# Antibody Fv substitutions against a DUF2958 domain protein

The binder covered a patch of strands, helices and loops on a DUF2958 domain-containing protein from Bacteroidota. Hydrophobic and aromatic side chains filled much of this surface, with acidic and basic residues around them. All structures and changes in binding described here were predicted, not measured.

Target: MKLYTQAQYEQLIKNGQNRGKDHYPVIKLFMPGTGCTWLITELDPEEPDLAFGLCDLGMGFPELGYVSLDEISSVKTRWGLGVERDLHFEAKYPISVYASAARSRDCITEDDTILSRFLKKKPPGCTPS

Starting Fv: VH: QVQLQQSGADLVRPGASVKLSCTASGFPFTSFFMHWVKQRPEQGLEWIGRILMYNGRTKYAPKFQDKATLTADTSSNTAYLQLSSLTSEDTAVYYCGRGHGMRSWGQGTTLTVSS VL: DIVMTQSQKLMSTSVGDRVSITCKASQIVNTEVAWYQQKPGQSPKPLIYLTSIRNTGVPDRFTGSGSGTDFTLTINNVQSDDLADYFCLQSFEFPLTFGAGTKLELK

Numbering runs sequentially along each chain, without an antibody numbering scheme. Each candidate was built on the baseline, the best design up to that point.

## 1. Heavy-chain F29N and L52H

The binder was changed by heavy-chain F29N and L52H, and a large impairment of predicted binding followed. No reliable pose emerged. F29, in CDR-H1, had rested on target W38, L57, E71 and I72, and L52, in CDR-H2, on target L50. Polar replacements probably suited these largely hydrophobic sites poorly.

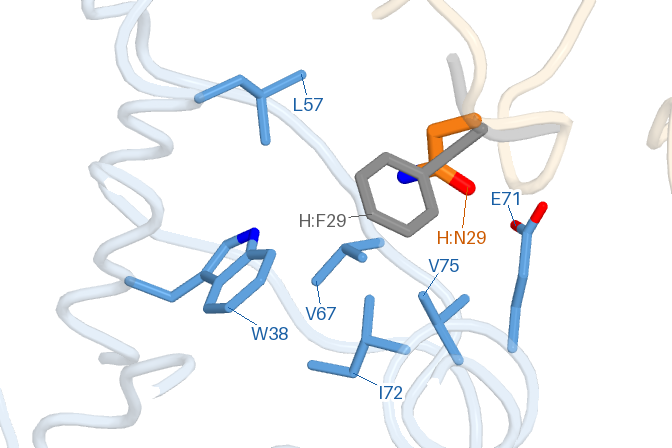
Heavy-chain F29N overlaid on the baseline pose near target W38, L57 and I72, with the old side chain gray, the new one orange and target residues blue. Throughout, dashed lines are the polar contacts of just the one model drawn; only those that persist from model to model count as bonds in the text.

## 2. Heavy-chain S31E and R103S, light-chain S91Y

Heavy-chain S31E and R103S with light-chain S91Y were expected to weaken the complex greatly, and its geometry was uncertain. Heavy-chain S31 had hydrogen-bonded to target E71 and the S68 backbone, where glutamate could bring crowding and repulsion. Heavy-chain R103 had formed a salt bridge with target E63, which serine cannot do. Light-chain S91 had bonded to target R19 through its backbone.

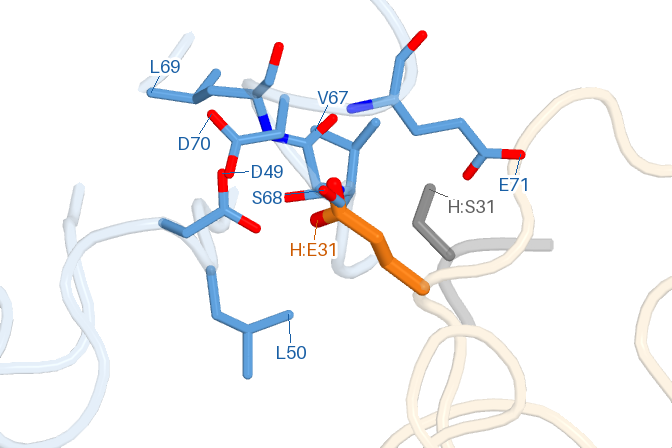
Heavy-chain S31E overlaid on the baseline pose near target S68, D70 and E71.

## 3. Heavy-chain N55S, light-chain N30E

The candidate with heavy-chain N55S and light-chain N30E was predicted to be strongly affinity-lowering and could not be placed with confidence. N55 had hydrogen-bonded to target E47, and N30 to the target R19 backbone. Serine may have been too short, and glutamate lacks asparagine's hydrogen-bond donor.

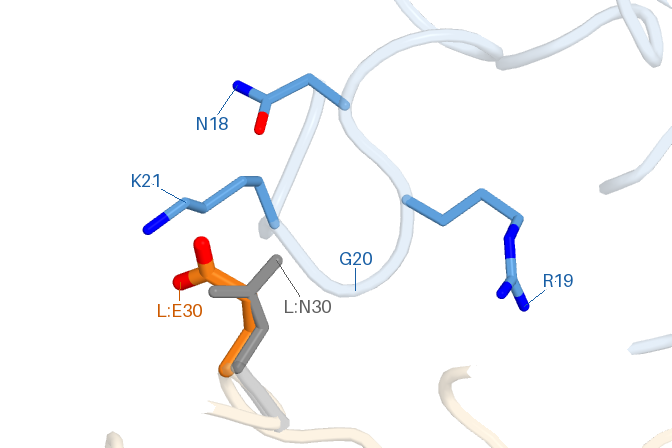
Light-chain N30E overlaid on the baseline pose near target R19, G20 and K21.

## 4. Heavy-chain S31A, F33L and Y54G

Swapped into the baseline, heavy-chain S31A, F33L and Y54G severely impaired predicted binding, leaving no dependable pose. Alanine removed the S31 hydroxyl beside target E71. The other substitutions removed rings that had lain against target Y66 and S68, respectively. Any of these losses could have mattered.

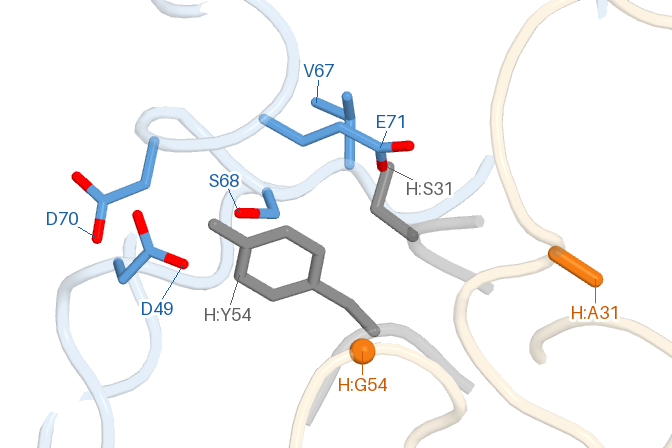
Heavy-chain S31A and Y54G overlaid on the baseline pose near target V67, S68 and E71.

## 5. Heavy-chain S31M, light-chain N30Q

With heavy-chain S31M and light-chain N30Q, predicted binding went down sharply, and the pose was unresolved. Methionine put bulk where serine had bonded to target S68 and E71, while glutamine lengthened the amide beside target R19. The S31 variants together suggested a need for a small hydroxyl-bearing residue, although none was tested alone.

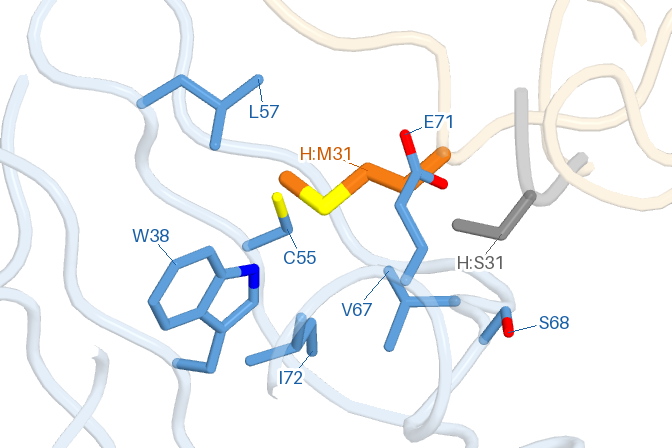
Heavy-chain S31M near target V67, S68 and E71.

## 6. Light-chain T31L and R54Q

Light-chain T31L and R54Q brought a large enhancement of predicted binding. R54, in CDR-L2, had sat close to the like-charged target R103. Neutral Q54 instead lay against that arginine and hydrogen-bonded to it, and light-chain D60 gained a salt bridge to it.

In CDR-L1, T31 had bonded to the target G20 backbone. L31 did so through its own backbone and touched target D22, while light-chain N30 gained contact with target K21. Relief of repulsion was a plausible cause, though either substitution may have contributed. Both entered the baseline.

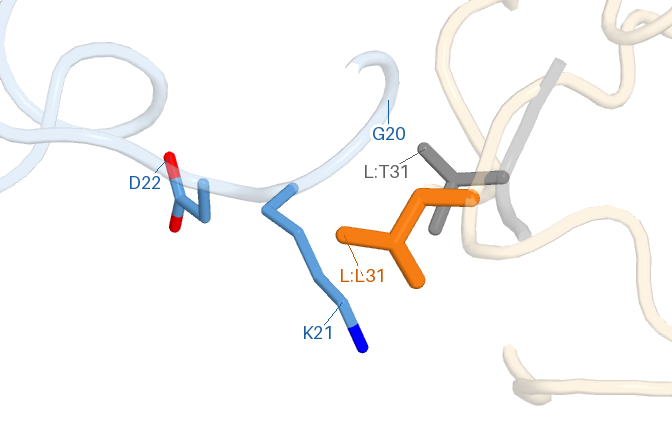
Light-chain T31L near target G20, K21 and D22.

## 7. Light-chain E32R and F92Y

Light-chain E32R and F92Y were expected to weaken the complex substantially, and no trustworthy pose was found. E32 had formed a salt bridge with target R19, so the charge reversal was the likelier cause. F92, in CDR-L3, had bonded to the same arginine through its backbone, which tyrosine could also do.

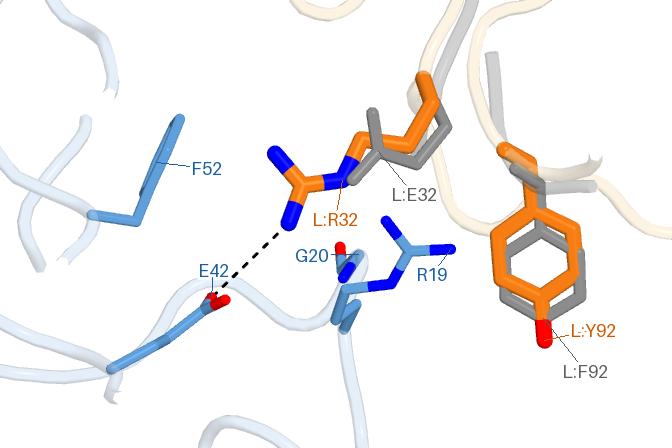
Light-chain E32R and F92Y near target R19, G20 and E42.

## 8. Heavy-chain Y54S and N55W

The heavy-chain Y54S and N55W candidate was modelled as strongly affinity-lowering. Y54 had covered target S68 and E71, whereas serine made no lasting contact. W55 leaned on target E47 and D49 but lacked the asparagine's hydrogen bond to E47. Heavy-chain L52 also left target L50. The new packing, including heavy-chain F29 against target V75, apparently did not compensate.

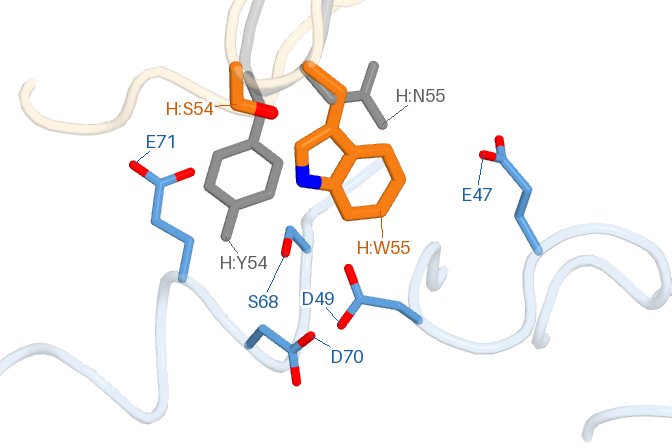
Heavy-chain Y54S and N55W near target E47, D49, S68 and E71.

## 9. Heavy-chain R57K, light-chain E32R

Introduced into the baseline, heavy-chain R57K and light-chain E32R greatly impaired predicted binding. K57 still touched target E47 but lost the arginine's salt bridge. R32 traded the salt bridge with target R19 for one with target E42, and light-chain L31 and S91 lost their backbone bonds to target G20 and R19. The new charge pair seemed a poor exchange for the hold on that loop.

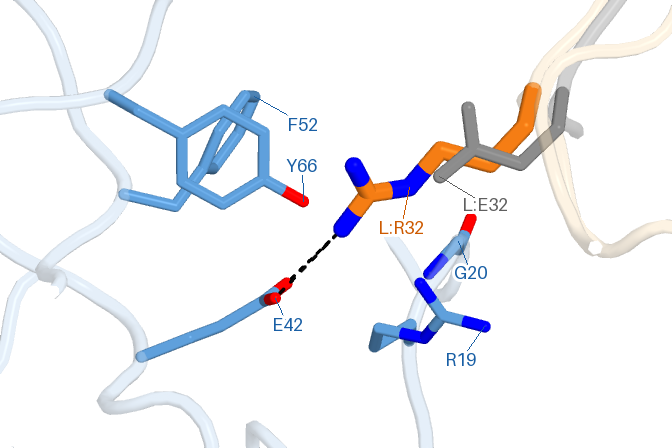
Light-chain E32R near target R19, G20 and E42.

## 10. Heavy-chain T30S, light-chain E32R and F92Y

For heavy-chain T30S with light-chain E32R and F92Y, predicted binding fell steeply, without a credible pose. T30 had hydrogen-bonded to target E71 through both side chain and backbone. Since the light-chain pair had already fared similarly, probably by setting an arginine against target R19, this revealed little about T30S.

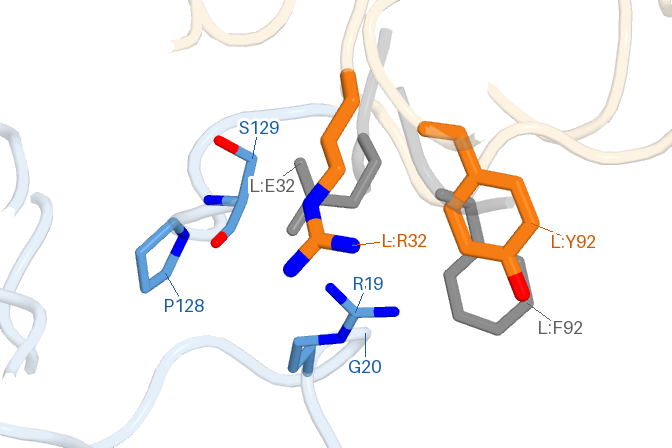
Light-chain E32R and F92Y near target R19 and G20.

## 11. Heavy-chain T30S and L52F

The binder received heavy-chain T30S and L52F, and predicted binding was enhanced. The new phenylalanine kept the leucine's contact with target L50 and also reached target S68. S30 retained only the backbone bond to target E71. Heavy-chain F29 shifted from target W38 to V75, and heavy-chain S31 stopped packing against target S68.

The larger ring may have filled its site better, though its effect was not isolated. Both substitutions were carried forward.

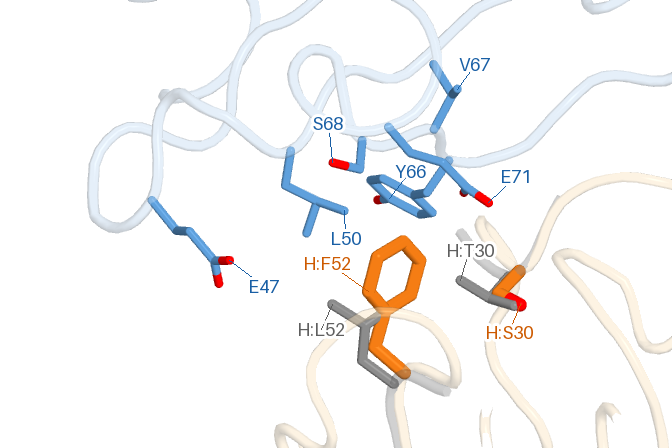
Heavy-chain T30S and L52F near target L50, S68 and E71.

## 12. Heavy-chain F27Y, F29H and R98F

Heavy-chain F27Y, F29H and R98F were expected to weaken the complex. Y27 preserved contact with target L57. The smaller, more polar H29 kept target L57 and E71 but lost I72 and V75. In CDR-H3, F98 only grazed target E63, where arginine had made a salt bridge. The lost packing and charge pairing were both plausible causes.

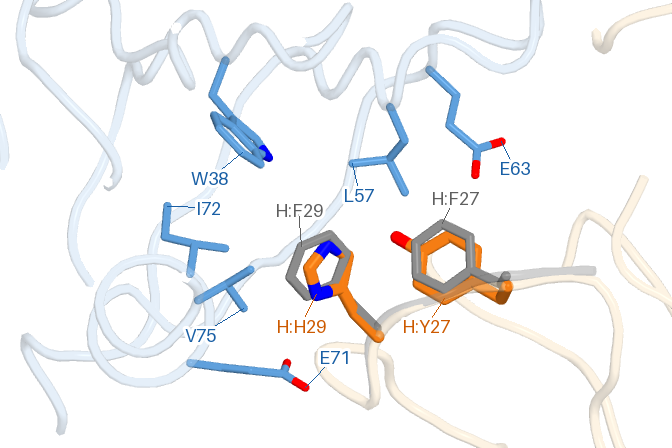
Heavy-chain F27Y and F29H near target L57, E71, I72 and V75.

## 13. Heavy-chain R57K, light-chain E32Y and I53L

The combination of heavy-chain R57K with light-chain E32Y and I53L was computed to be strongly affinity-lowering. This time K57 kept the salt bridge to target E47. Y32 lay against target R19 and bonded to the G20 backbone, but could not pair with the arginine's charge, which was probably costly.

L53 kept target S96 and lost A99. Heavy-chain F33 also lost target L50, and light-chain Y49 its bond to the target L64 backbone.

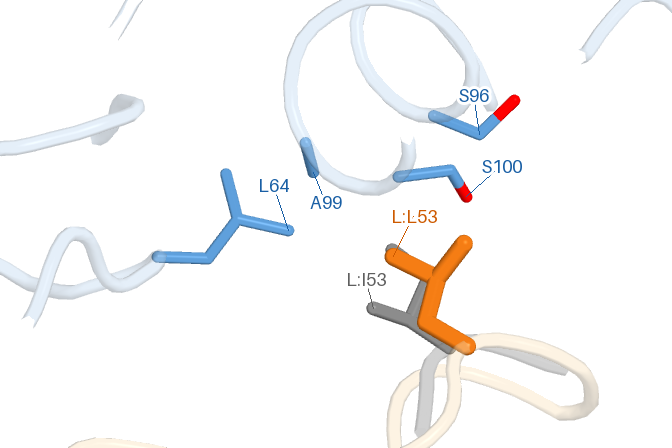
Light-chain I53L near target L64, S96 and A99.

## 14. Heavy-chain N55D, light-chain I53V

Placed in the baseline, heavy-chain N55D and light-chain I53V severely impaired predicted binding. N55 had hydrogen-bonded to target E47, whereas D55 made no persistent contact, plausibly because the carboxylates repelled each other. The shorter V53 still touched target S96 but no longer reached A99.

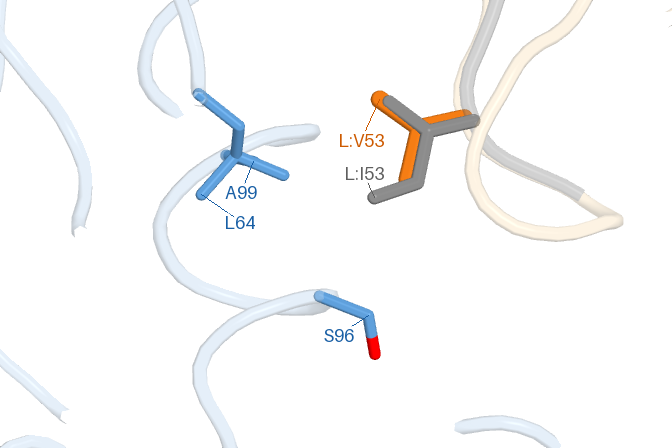
Light-chain I53V near target L64, S96 and A99.

## 15. Heavy-chain G26S, light-chain T56S and S91Y

With heavy-chain G26S and light-chain T56S and S91Y, predicted binding stayed about level, and the baseline was kept. The first two positions were peripheral, brushing target M59 and R103, respectively, before and after. Y91 lost the backbone bond to target R19, while light-chain Q54 gained one to target R103. Contacts with target L50, L64 and A99 were also lost, so the contacts did not fully explain the unchanged result.

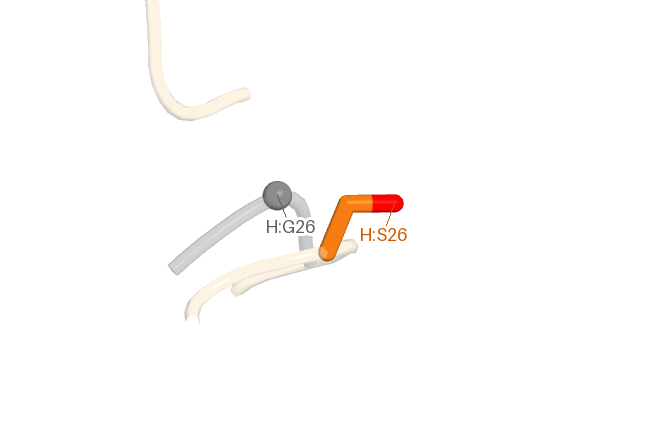
Heavy-chain G26S, with no target residue close enough to be drawn.

## 16. Light-chain I53L, F92Y and L96E

The binder was changed by light-chain I53L, F92Y and L96E, and predicted binding improved. Y92 kept the backbone bond to target R19 and added packing against it, a possible benefit since aromatic rings suit arginine. L53 again held target S96 without A99. Position 96 had no stable target contact before or after, leaving its role unexplained.

Heavy-chain Y54 gained contact with target D70, and light-chain Q54 a backbone bond to target R103. Heavy-chain R103 stopped packing on target E63, and light-chain Y49 lost its bond to target L64. All three substitutions were kept, with none separately credited.

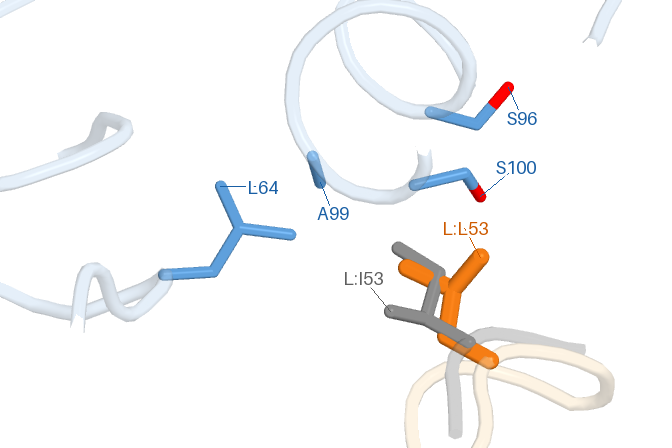
Light-chain I53L near target S96, A99 and S100.

## The resulting design and what the target favors

Candidate 16 was the best overall, with a confidently modelled interface and far better predicted binding than the start. It carried heavy-chain T30S and L52F and light-chain T31L, I53L, R54Q, F92Y and L96E.

Final Fv: VH: QVQLQQSGADLVRPGASVKLSCTASGFPFSSFFMHWVKQRPEQGLEWIGRIFMYNGRTKYAPKFQDKATLTADTSSNTAYLQLSSLTSEDTAVYYCGRGHGMRSWGQGTTLTVSS VL: DIVMTQSQKLMSTSVGDRVSITCKASQIVNLEVAWYQQKPGQSPKPLIYLTSLQNTGVPDRFTGSGSGTDFTLTINNVQSDDLADYFCLQSYEFPETFGAGTKLELK

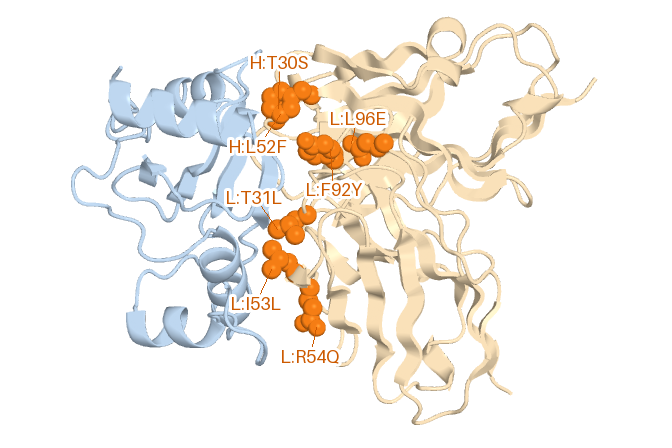
The final complex, with the target pale blue, the binder pale orange and side chains that differ from the start as orange spheres.

Because substitutions came in groups, preferences at single positions remained inferences. On the heavy chain, the predictions favored aromatic packing: F29 against target L57, I72 and V75, F33 and F52 around target L50, and Y54 over target S68. They favored a small hydroxyl at heavy-chain 31 for target E71, asparagine at 55 and arginine at 57 for target E47, and arginine at 98 for target E63.

On the light chain, they favored N30, L31, an acidic residue at 32 and an aromatic at 92 along the target R19–K21 loop, with a neutral hydrogen-bonding residue at 54 beside target R103. They argued against polar replacements at heavy-chain 29, bulk at heavy-chain 31, loss of the light-chain E32 salt bridge, and like charges facing target R19, E47, E71 or R103.